The target is a bacterial periplasmic or secreted lipoprotein, or possibly one domain of it: MGTIPVLKPSEVSAILERLGFAVTRQRGSHKQFRHPDGRGTTVPFHKGRDISPILLRQIAHDISMNIEDFLSHKK

The starting binder was a nanobody (VHH): QVQLQESGGGLVEAGGSLRLSCLGSGLISSLAAVGWFRQAPGKEREFVASIISRNGFTNYADSVKGRFTISRDNAKNTVYLQMSSLKPEDTAVYYCAGPDADGENVWGQGTQVTVSS

The two are predicted to dock like this:
């Protein structure tokens, strides 16, 4: 596949917060993120499980971003 | 449920400054984030700035970066938008809004900002 990394859920959450998304709700191991402009996505927080490149692409798509732009906000 | 009310709008000359306030009827920090939006006549509402309640992280539209600053004062239950170096293009009705715990946006009624040249 491409060069898209595997990230910890905490790293994905940090990217989302830098983009203005905040946790509004958690259902089980899933946290819902919402932006005041109405965009939203969901991130699983399963103990010991990282976020796959496929899921990272879906998260970026959910918030109307390409994956490269999304990842550029990683610290 | 929190209700939001904007204030601080008015008429100002280009290059001037205004501070808008977004006051909550309940704890404004109960909204996951608070954002400012604006809508000029004949245009769609656009995002201006936001602040995340948990950690204070801010985000800005490119058109206002370096000129506008969003901030909060939890003791006064208020989120502010400090606007500087105002341009006629900033003329709009400004709204504050944010998602509650259920993810549903709460909106204020708006405050008019008019920038004259």
């Amino acid at each position: 596949m491409g060069t898209i990394p595997v990230l910890k859920p905490s790293e994905v959450s940090a990217i989302l917060e830098r983009l203005g998304f905040a946790v509004t709700r958690q259902r089980g191991s899933h946290k819902q993120f919402r932006h005041p402009d109405g965009r939203g996505t969901t991130v699983p927080f399963h103990k010991g499980r990282d976020i796959s490149p496929i899921l990272l692409r879906q998260i970026a798509h959910d918030i109307s971003m390409n994956i490269e732009d999304f990842l550029s906000h990683k610290k | 449920q929190v209700q939001l009310q904007e204030s601080g709008g008015g008429l100002v000359e280009a290059g001037g400054s205004l501070r808008l306030s977004c006051l909550g009827s309940g704890l404004i920090s109960s909204l996951a984030a608070v954002g400012w939006f604006r809508q000029a006549p004949g245009k769609e509402r656009e995002f201006v700035a936001s602040i995340i309640s948990r950690n204070g992280f801010t985000n800005y539209a490119d058109s206002v970066k370096g000129r506008f600053t969003i901030s909060r004062d939890n003791a006064k239950n208020t989120v502010y938008l400090q606007m500087s170096s105002l341009k006629p293009e900033d003329t709009a009705v400004y709204y504050c809004a944010g998602p509650d715990a259920d993810g549903e946006n709460v909106w204020g009624q708006g405050t008019q900002v008019t920038v004259s040249s």

The site ran from a target helix bearing Glu17 and Arg18, across strand residues Ala22, Thr24, Arg25, Arg34 and His35, to a loop at Pro36 and Asp37. The binder's CDR2 faced the helix, CDR1 and CDR3 met the strands and Pro36, and framework residues Phe37 and Phe47 covered the stretch from His35 to Asp37. Numbering is sequential along each chain and follows no antibody scheme.

All structures and outcomes described here were computed, and none was measured. Each variant was compared with the parent sequence, meaning the best design up to that point.

## Variant 1

Changing binder Ala32 to Glu and Ala101 to Pro made the modelled interface deteriorate sharply. Ala32 had rested against target Thr24, while Ala101 had grazed Thr24 and Arg25. The variant could not be placed reliably. A larger, charged side chain or a stiffened CDR3 may have been responsible.

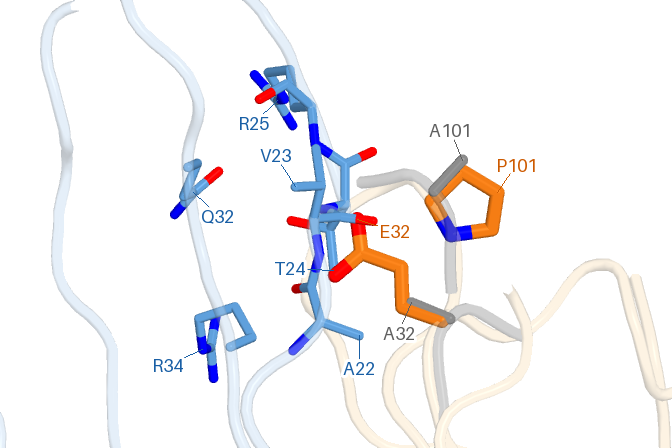
Ala32 to Glu and Ala101 to Pro, overlaid on the parent pose near target Thr24 and Arg25, with old side chains gray, new ones orange and target residues blue. Here and below, any dashes link polar atoms that lie close in one sampled model; the text goes by what most predictions agree on, which may be fewer bonds.

## Variant 2

With binder Arg54 to Asn and Asn105 to Ser, predicted affinity was higher, and this became the parent sequence. Arg54 had formed a salt bridge with target Glu17, whereas Asn54 made no lasting contact. Asn105 had hydrogen-bonded to the backbone of target Pro36, whereas Ser105 only brushed Pro36 and Gly38. These reduced contacts do not explain the gain.

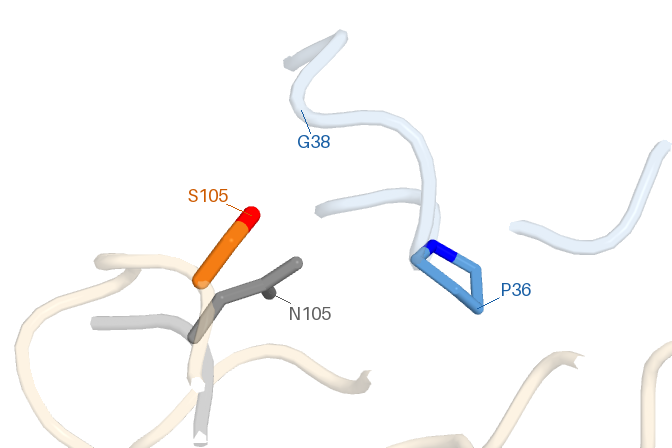
Asn105 to Ser, beside target Pro36 and Gly38.

## Variant 3

Binder Asn55 to Ser with Ser105 to Asp underperformed badly in silico. Asn55 had hydrogen-bonded to target Glu17, and Ser105 had lain by the target's Pro36 loop. No dependable binding mode emerged. Serine may have been too short to reach Glu17, or aspartate may have been repelled by the loop's carbonyls and Asp37.

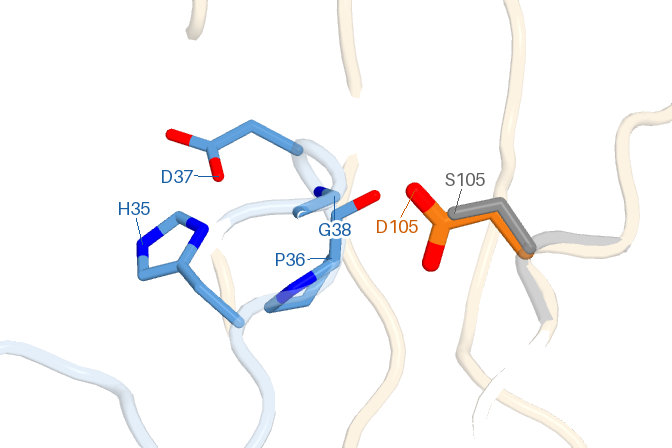
Ser105 to Asp, overlaid on the parent pose near target His35 through Gly38.

## Variant 4

The modelled interface improved with binder Phe57 to Val and Asp100 to Asn, and both were carried forward. Phe57 had packed against target Glu17, which valine only skimmed, and position 100 stayed in marginal contact with target Thr24. Elsewhere, binder Pro99 gained packing against target His35, and Ser105 gained a hydrogen bond to the backbone of target Gly38. The benefit may therefore have come from a small shift in how the binder sat.

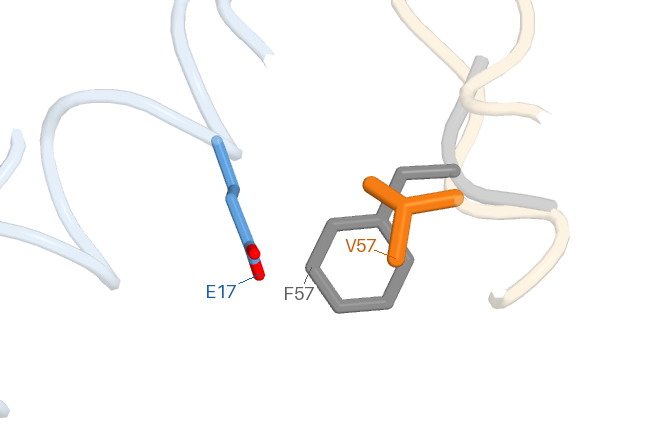
Phe57 to Val, beside target Glu17.

## Variant 5

Binder Asn55 to Lys and Ser105 to Lys gave a design far less likely to bind, by the model. Asn55 had hydrogen-bonded to target Glu17, and Ser105 to the backbone of target Pro36 and Gly38. The variant's placement was uncertain, but long, flexible lysines plausibly could not reproduce these close polar contacts.

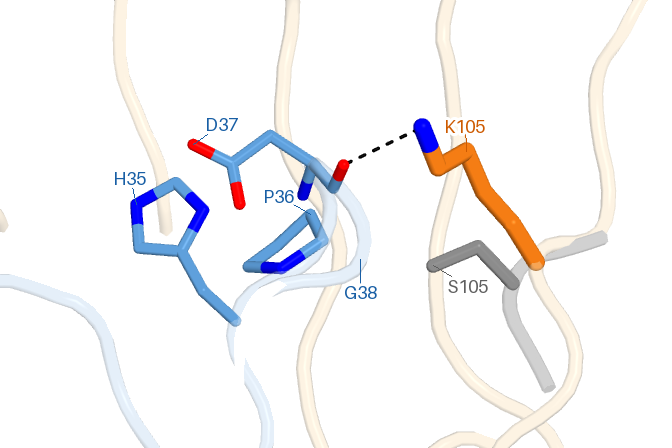
Ser105 to Lys, near target His35 through Gly38.

## Variant 6

Binder Ala33 to Val with Val57 to Ile outperformed the parent sequence in silico and replaced it. Val33 kept alanine's contact with target Pro36 and also reached Ala22, while Ile57 restored packing against target Glu17. Both substitutions added a little nonpolar bulk, which probably filled spare room.

Meanwhile, binder Asn59 moved its hydrogen bond from the backbone of target Arg18 to that of Leu19. The recently gained contacts of Pro99 with target His35 and Ser105 with target Gly38 were lost.

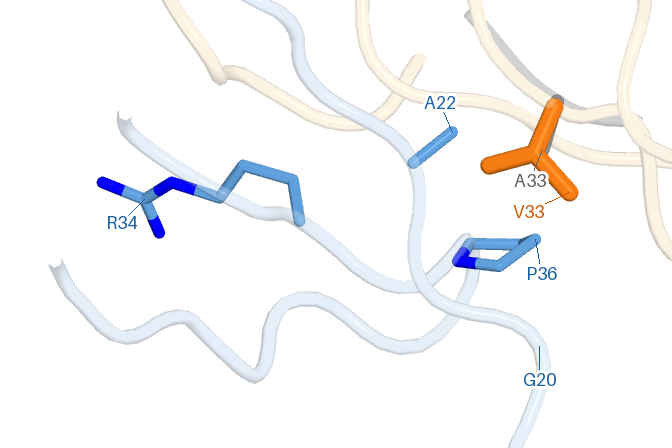
Ala33 to Val, among target Gly20, Ala22, Arg34 and Pro36.

## Variant 7

Predicted affinity was much lower after binder Gly98 to Lys and Pro99 to Glu. Gly98 had lain at the edge of target Pro36, and Pro99 had nestled against Thr24, Arg34 and Pro36. The model found no convincing arrangement, perhaps because two long, charged side chains could not replace that compact fit.

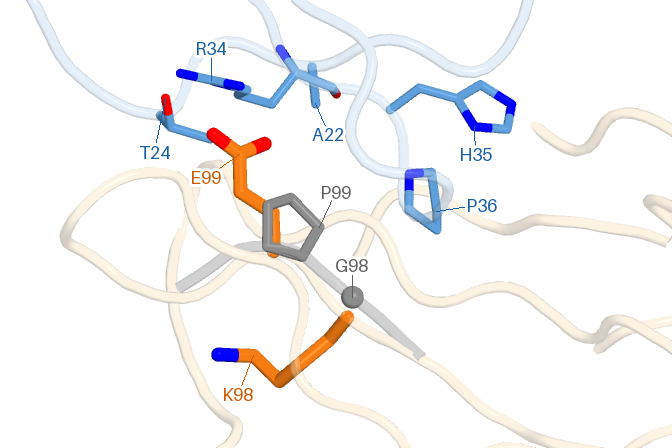
Gly98 to Lys and Pro99 to Glu, overlaid on the parent pose near target Thr24, Arg34 and Pro36.

## Variant 8

Binder Ile57 to His with Ala97 to Asn was far inferior by the score. Ile57 had leaned on target Glu17, and Ala97 had lightly touched target Pro36. Both substitutions put polar groups in place of aliphatic ones, which may have spoiled the packing, although no reliable complex was available to show this.

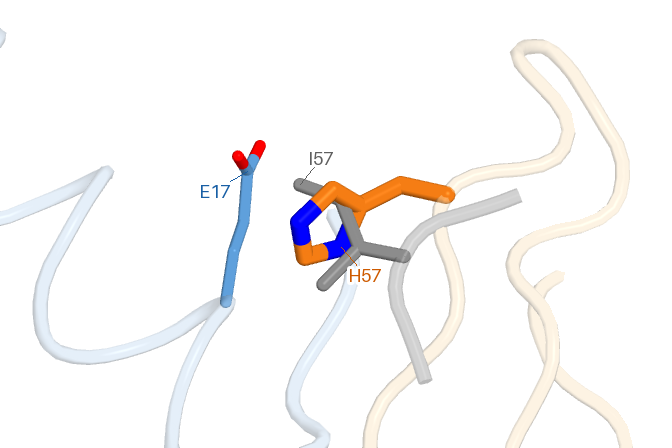
Ile57 to His, beside target Glu17.

## Variant 9

On changing binder Gly35 to Ala and Ser105 to Arg, the modelled interface deteriorated severely. Gly35 had just reached target Pro36, and Ser105 had hydrogen-bonded to that residue's backbone. The variant had no well-defined position, and added bulk at either site could have crowded the target loop.

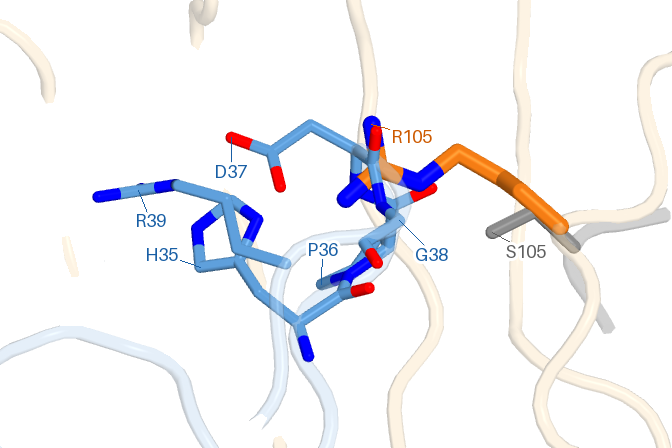
Ser105 to Arg, overlaid on the parent pose near target His35 through Arg39.

## Variant 10

Binder Gly35 to Met and Asp102 to Glu made binding much less likely, by the model, and left the geometry unresolved. Asp102, originally salt-bridged to target Arg25, no longer held a stable contact in the parent sequence. Crowding of target Pro36 by methionine in place of glycine thus seems the likelier cause, though it was not tested alone.

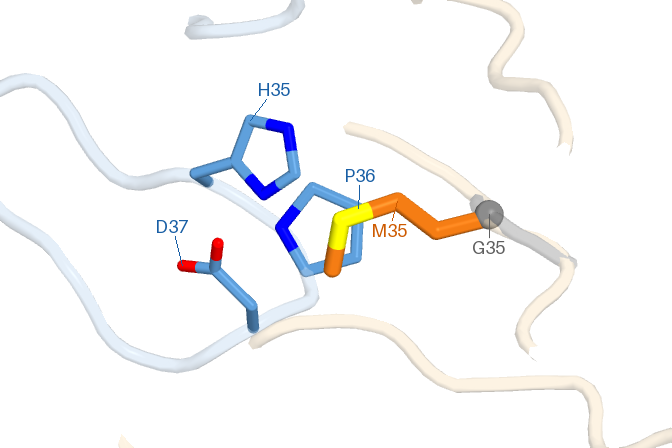
Gly35 to Met, overlaid on the parent pose near target His35, Pro36 and Asp37.

## Variant 11

The pairing of binder Asp102 to Asn with Gly103 to Pro underperformed by a wide margin in silico. Position 102 went from no stable contact to grazing target Arg34. Pro103 formed a backbone hydrogen bond to Arg34, which glycine had only brushed. These added contacts do not account for the result, but proline may have strained CDR3.

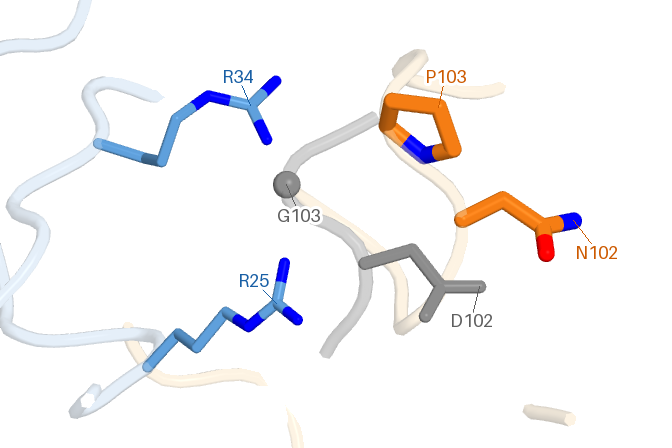
Asp102 to Asn and Gly103 to Pro, near target Arg25 and Arg34.

## Variant 12

Binder Asn59 to Arg with Gly98 to Leu lowered predicted affinity greatly. Arg59 still packed against target Leu19, but its hydrogen bond shifted from the backbone of Leu19 to that of Arg18. Leu98, like glycine, scarcely met target Pro36. Binder Pro99 gained packing against target His35 while Ala32 lost it against target Thr24, suggesting that the larger side chains had nudged the binder aside.

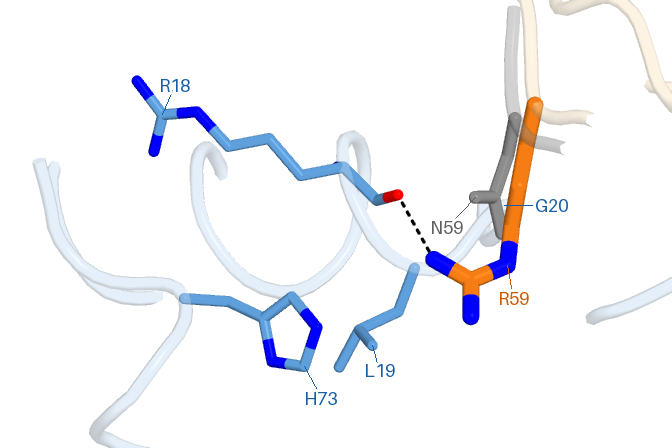
Asn59 to Arg, near target Arg18, Leu19, Gly20 and His73.

## Variant 13

A variant carrying binder Gly35 to Phe and Asn59 to Thr was markedly inferior by the score and could not be positioned with confidence. An aromatic ring may not have fitted where glycine had bordered target Pro36. The shorter threonine may also have lost asparagine's hydrogen bond and packing with target Leu19.

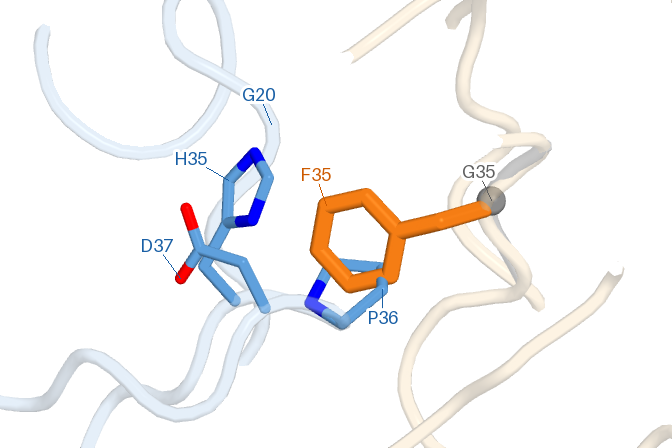
Gly35 to Phe, overlaid on the parent pose near target Gly20, His35, Pro36 and Asp37.

## Variant 14

Binder Val34 to Ile and Ile52 to Leu left predicted affinity essentially unchanged, so the parent sequence was retained. Position 34 remained in faint contact with target Pro36. Leu52 kept isoleucine's packing against target Glu17 and Ala22 and added Gly20, while binder Ala32 lost its packing against target Thr24. The gain and loss may have cancelled.

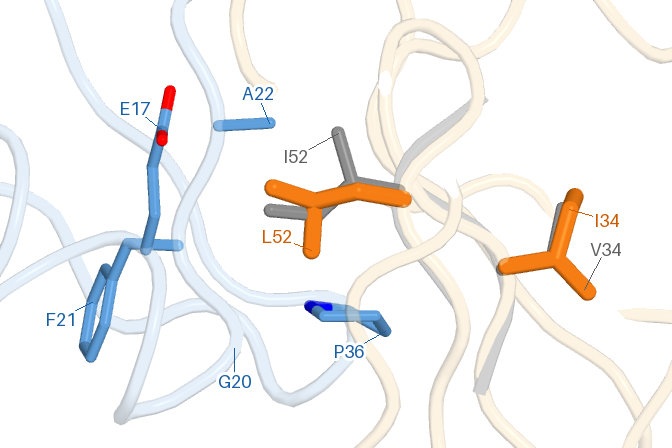
Val34 to Ile and Ile52 to Leu, near target Glu17, Gly20, Ala22 and Pro36.

## Variant 15

With binder Gly35 to Glu and Ile57 to Lys, the modelled interface deteriorated drastically, and no trustworthy placement remained. Glutamate may have buried a charge where glycine had adjoined target Pro36. Lysine replaced a side chain packed against target Glu17, and any attraction between those opposite charges was apparently not enough to compensate.

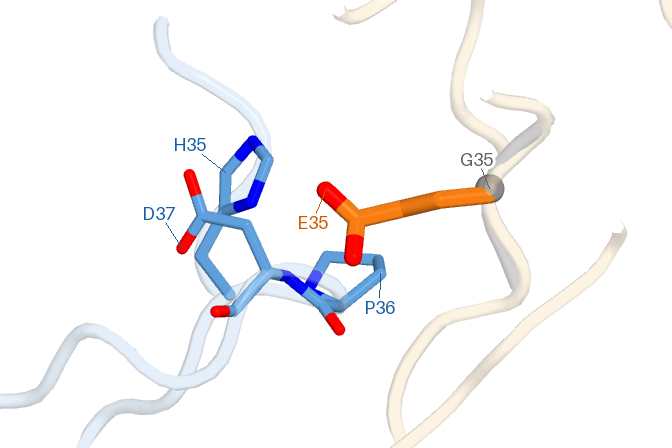
Gly35 to Glu, overlaid on the parent pose near target His35, Pro36 and Asp37.

## Variant 16

Binder Pro99 to Ser with Ser105 to Tyr was far less likely to bind, by the model, and its orientation was uncertain. Serine probably could not match proline's packing against target Thr24, Arg34 and Pro36. Tyrosine kept a hydroxyl at position 105, but perhaps held it too far out to bond with the backbone of target Pro36.

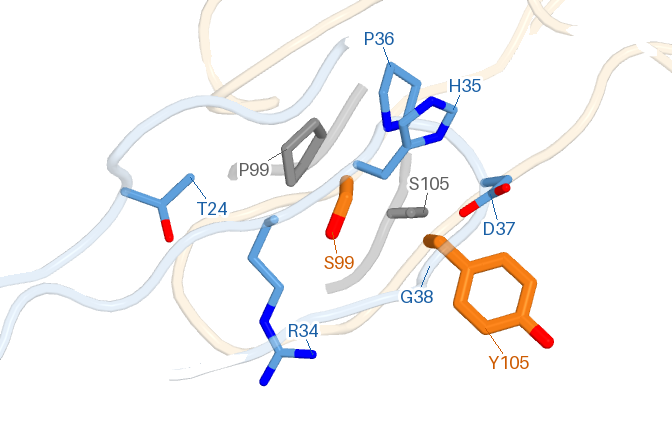
Pro99 to Ser and Ser105 to Tyr, near target Thr24 and Arg34 through Gly38.

## Variant 17

Predicted affinity fell steeply with binder Asn55 to Asp and Asp102 to Asn. Asn55 by then only grazed target Glu17, but aspartate put a like charge close to it. Binder Ile57 lost its packing against Glu17, Asn59 its hydrogen bond to target Leu19, and Pro99 its packing against target Pro36. Position 102 had no stable contact before or after, so repulsion at position 55 is the more plausible explanation.

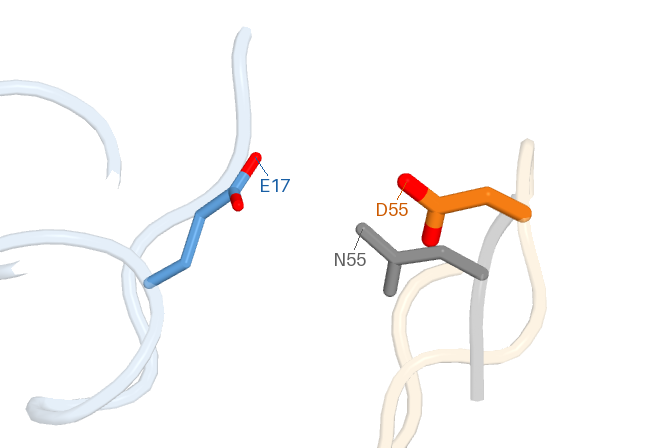
Asn55 to Asp, beside target Glu17.

## Variant 18

Binder Gly35 to Gln and Ser105 to Ala underperformed heavily in silico, giving no reliable complex. Alanine removed the hydroxyl suited to bonding with the backbone of target Pro36, and glutamine added bulk where glycine had skirted the same residue. Either could have unseated the loop.

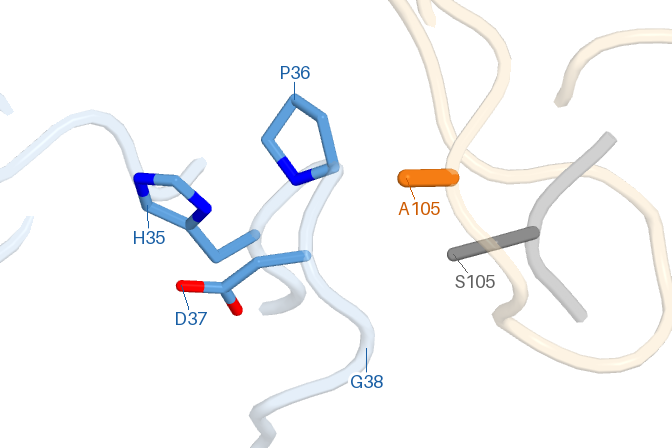
Ser105 to Ala, near target His35 through Gly38.

## The resulting design

The best design overall was variant 6: QVQLQESGGGLVEAGGSLRLSCLGSGLISSLAVVGWFRQAPGKEREFVASIISNNGITNYADSVKGRFTISRDNAKNTVYLQMSSLKPEDTAVYYCAGPNADGESVWGQGTQVTVSS

It was far superior to the starting nanobody by the score, and its interface was predicted with confidence. It carried Ala33 to Val, Arg54 to Asn, Phe57 to Ile (by way of Val), Asp100 to Asn and Asn105 to Ser.

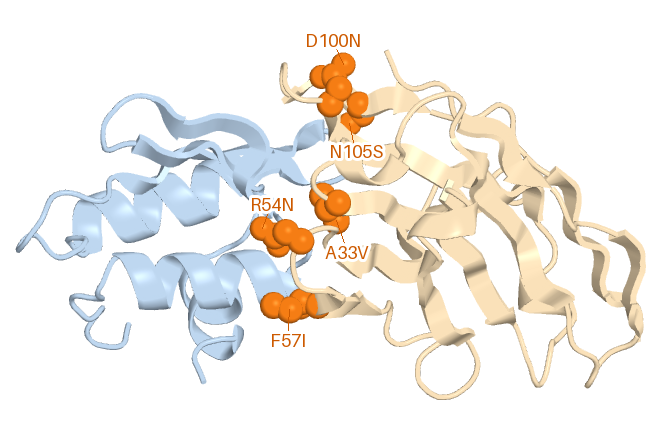
The whole final complex, with the target pale blue, the binder pale orange and side chains that differ from the start as orange spheres.

## What this target wants from a binder

The predictions favor a close, mostly nonpolar fit around target Pro36, supplied by binder Val33, Phe37 and Pro99, with Phe47 against neighboring His35. Compact side chains at binder positions 32, 33 and 99 also cover target Ala22, Thr24 and Arg34. Against target Glu17, the model prefers aliphatic packing from Ile52 and Ile57, with leucine apparently tolerated at 52. Short, neutral hydrogen-bond donors complete the interface: Asn59 for the backbone of target Leu19, and Ser105 for that of Pro36. Neither starting salt bridge was needed in the final model.

The predictions disfavor an acidic residue near target Glu17, any side chain in place of binder Gly35, bulk at Gly98, proline at Gly103, and the replacements tried for Asn59, Pro99 and Ser105. Because substitutions always came in pairs, these individual preferences remain inferences. Taken together, they favor modest adjustments of shape with uncharged residues over added charge or large side chains.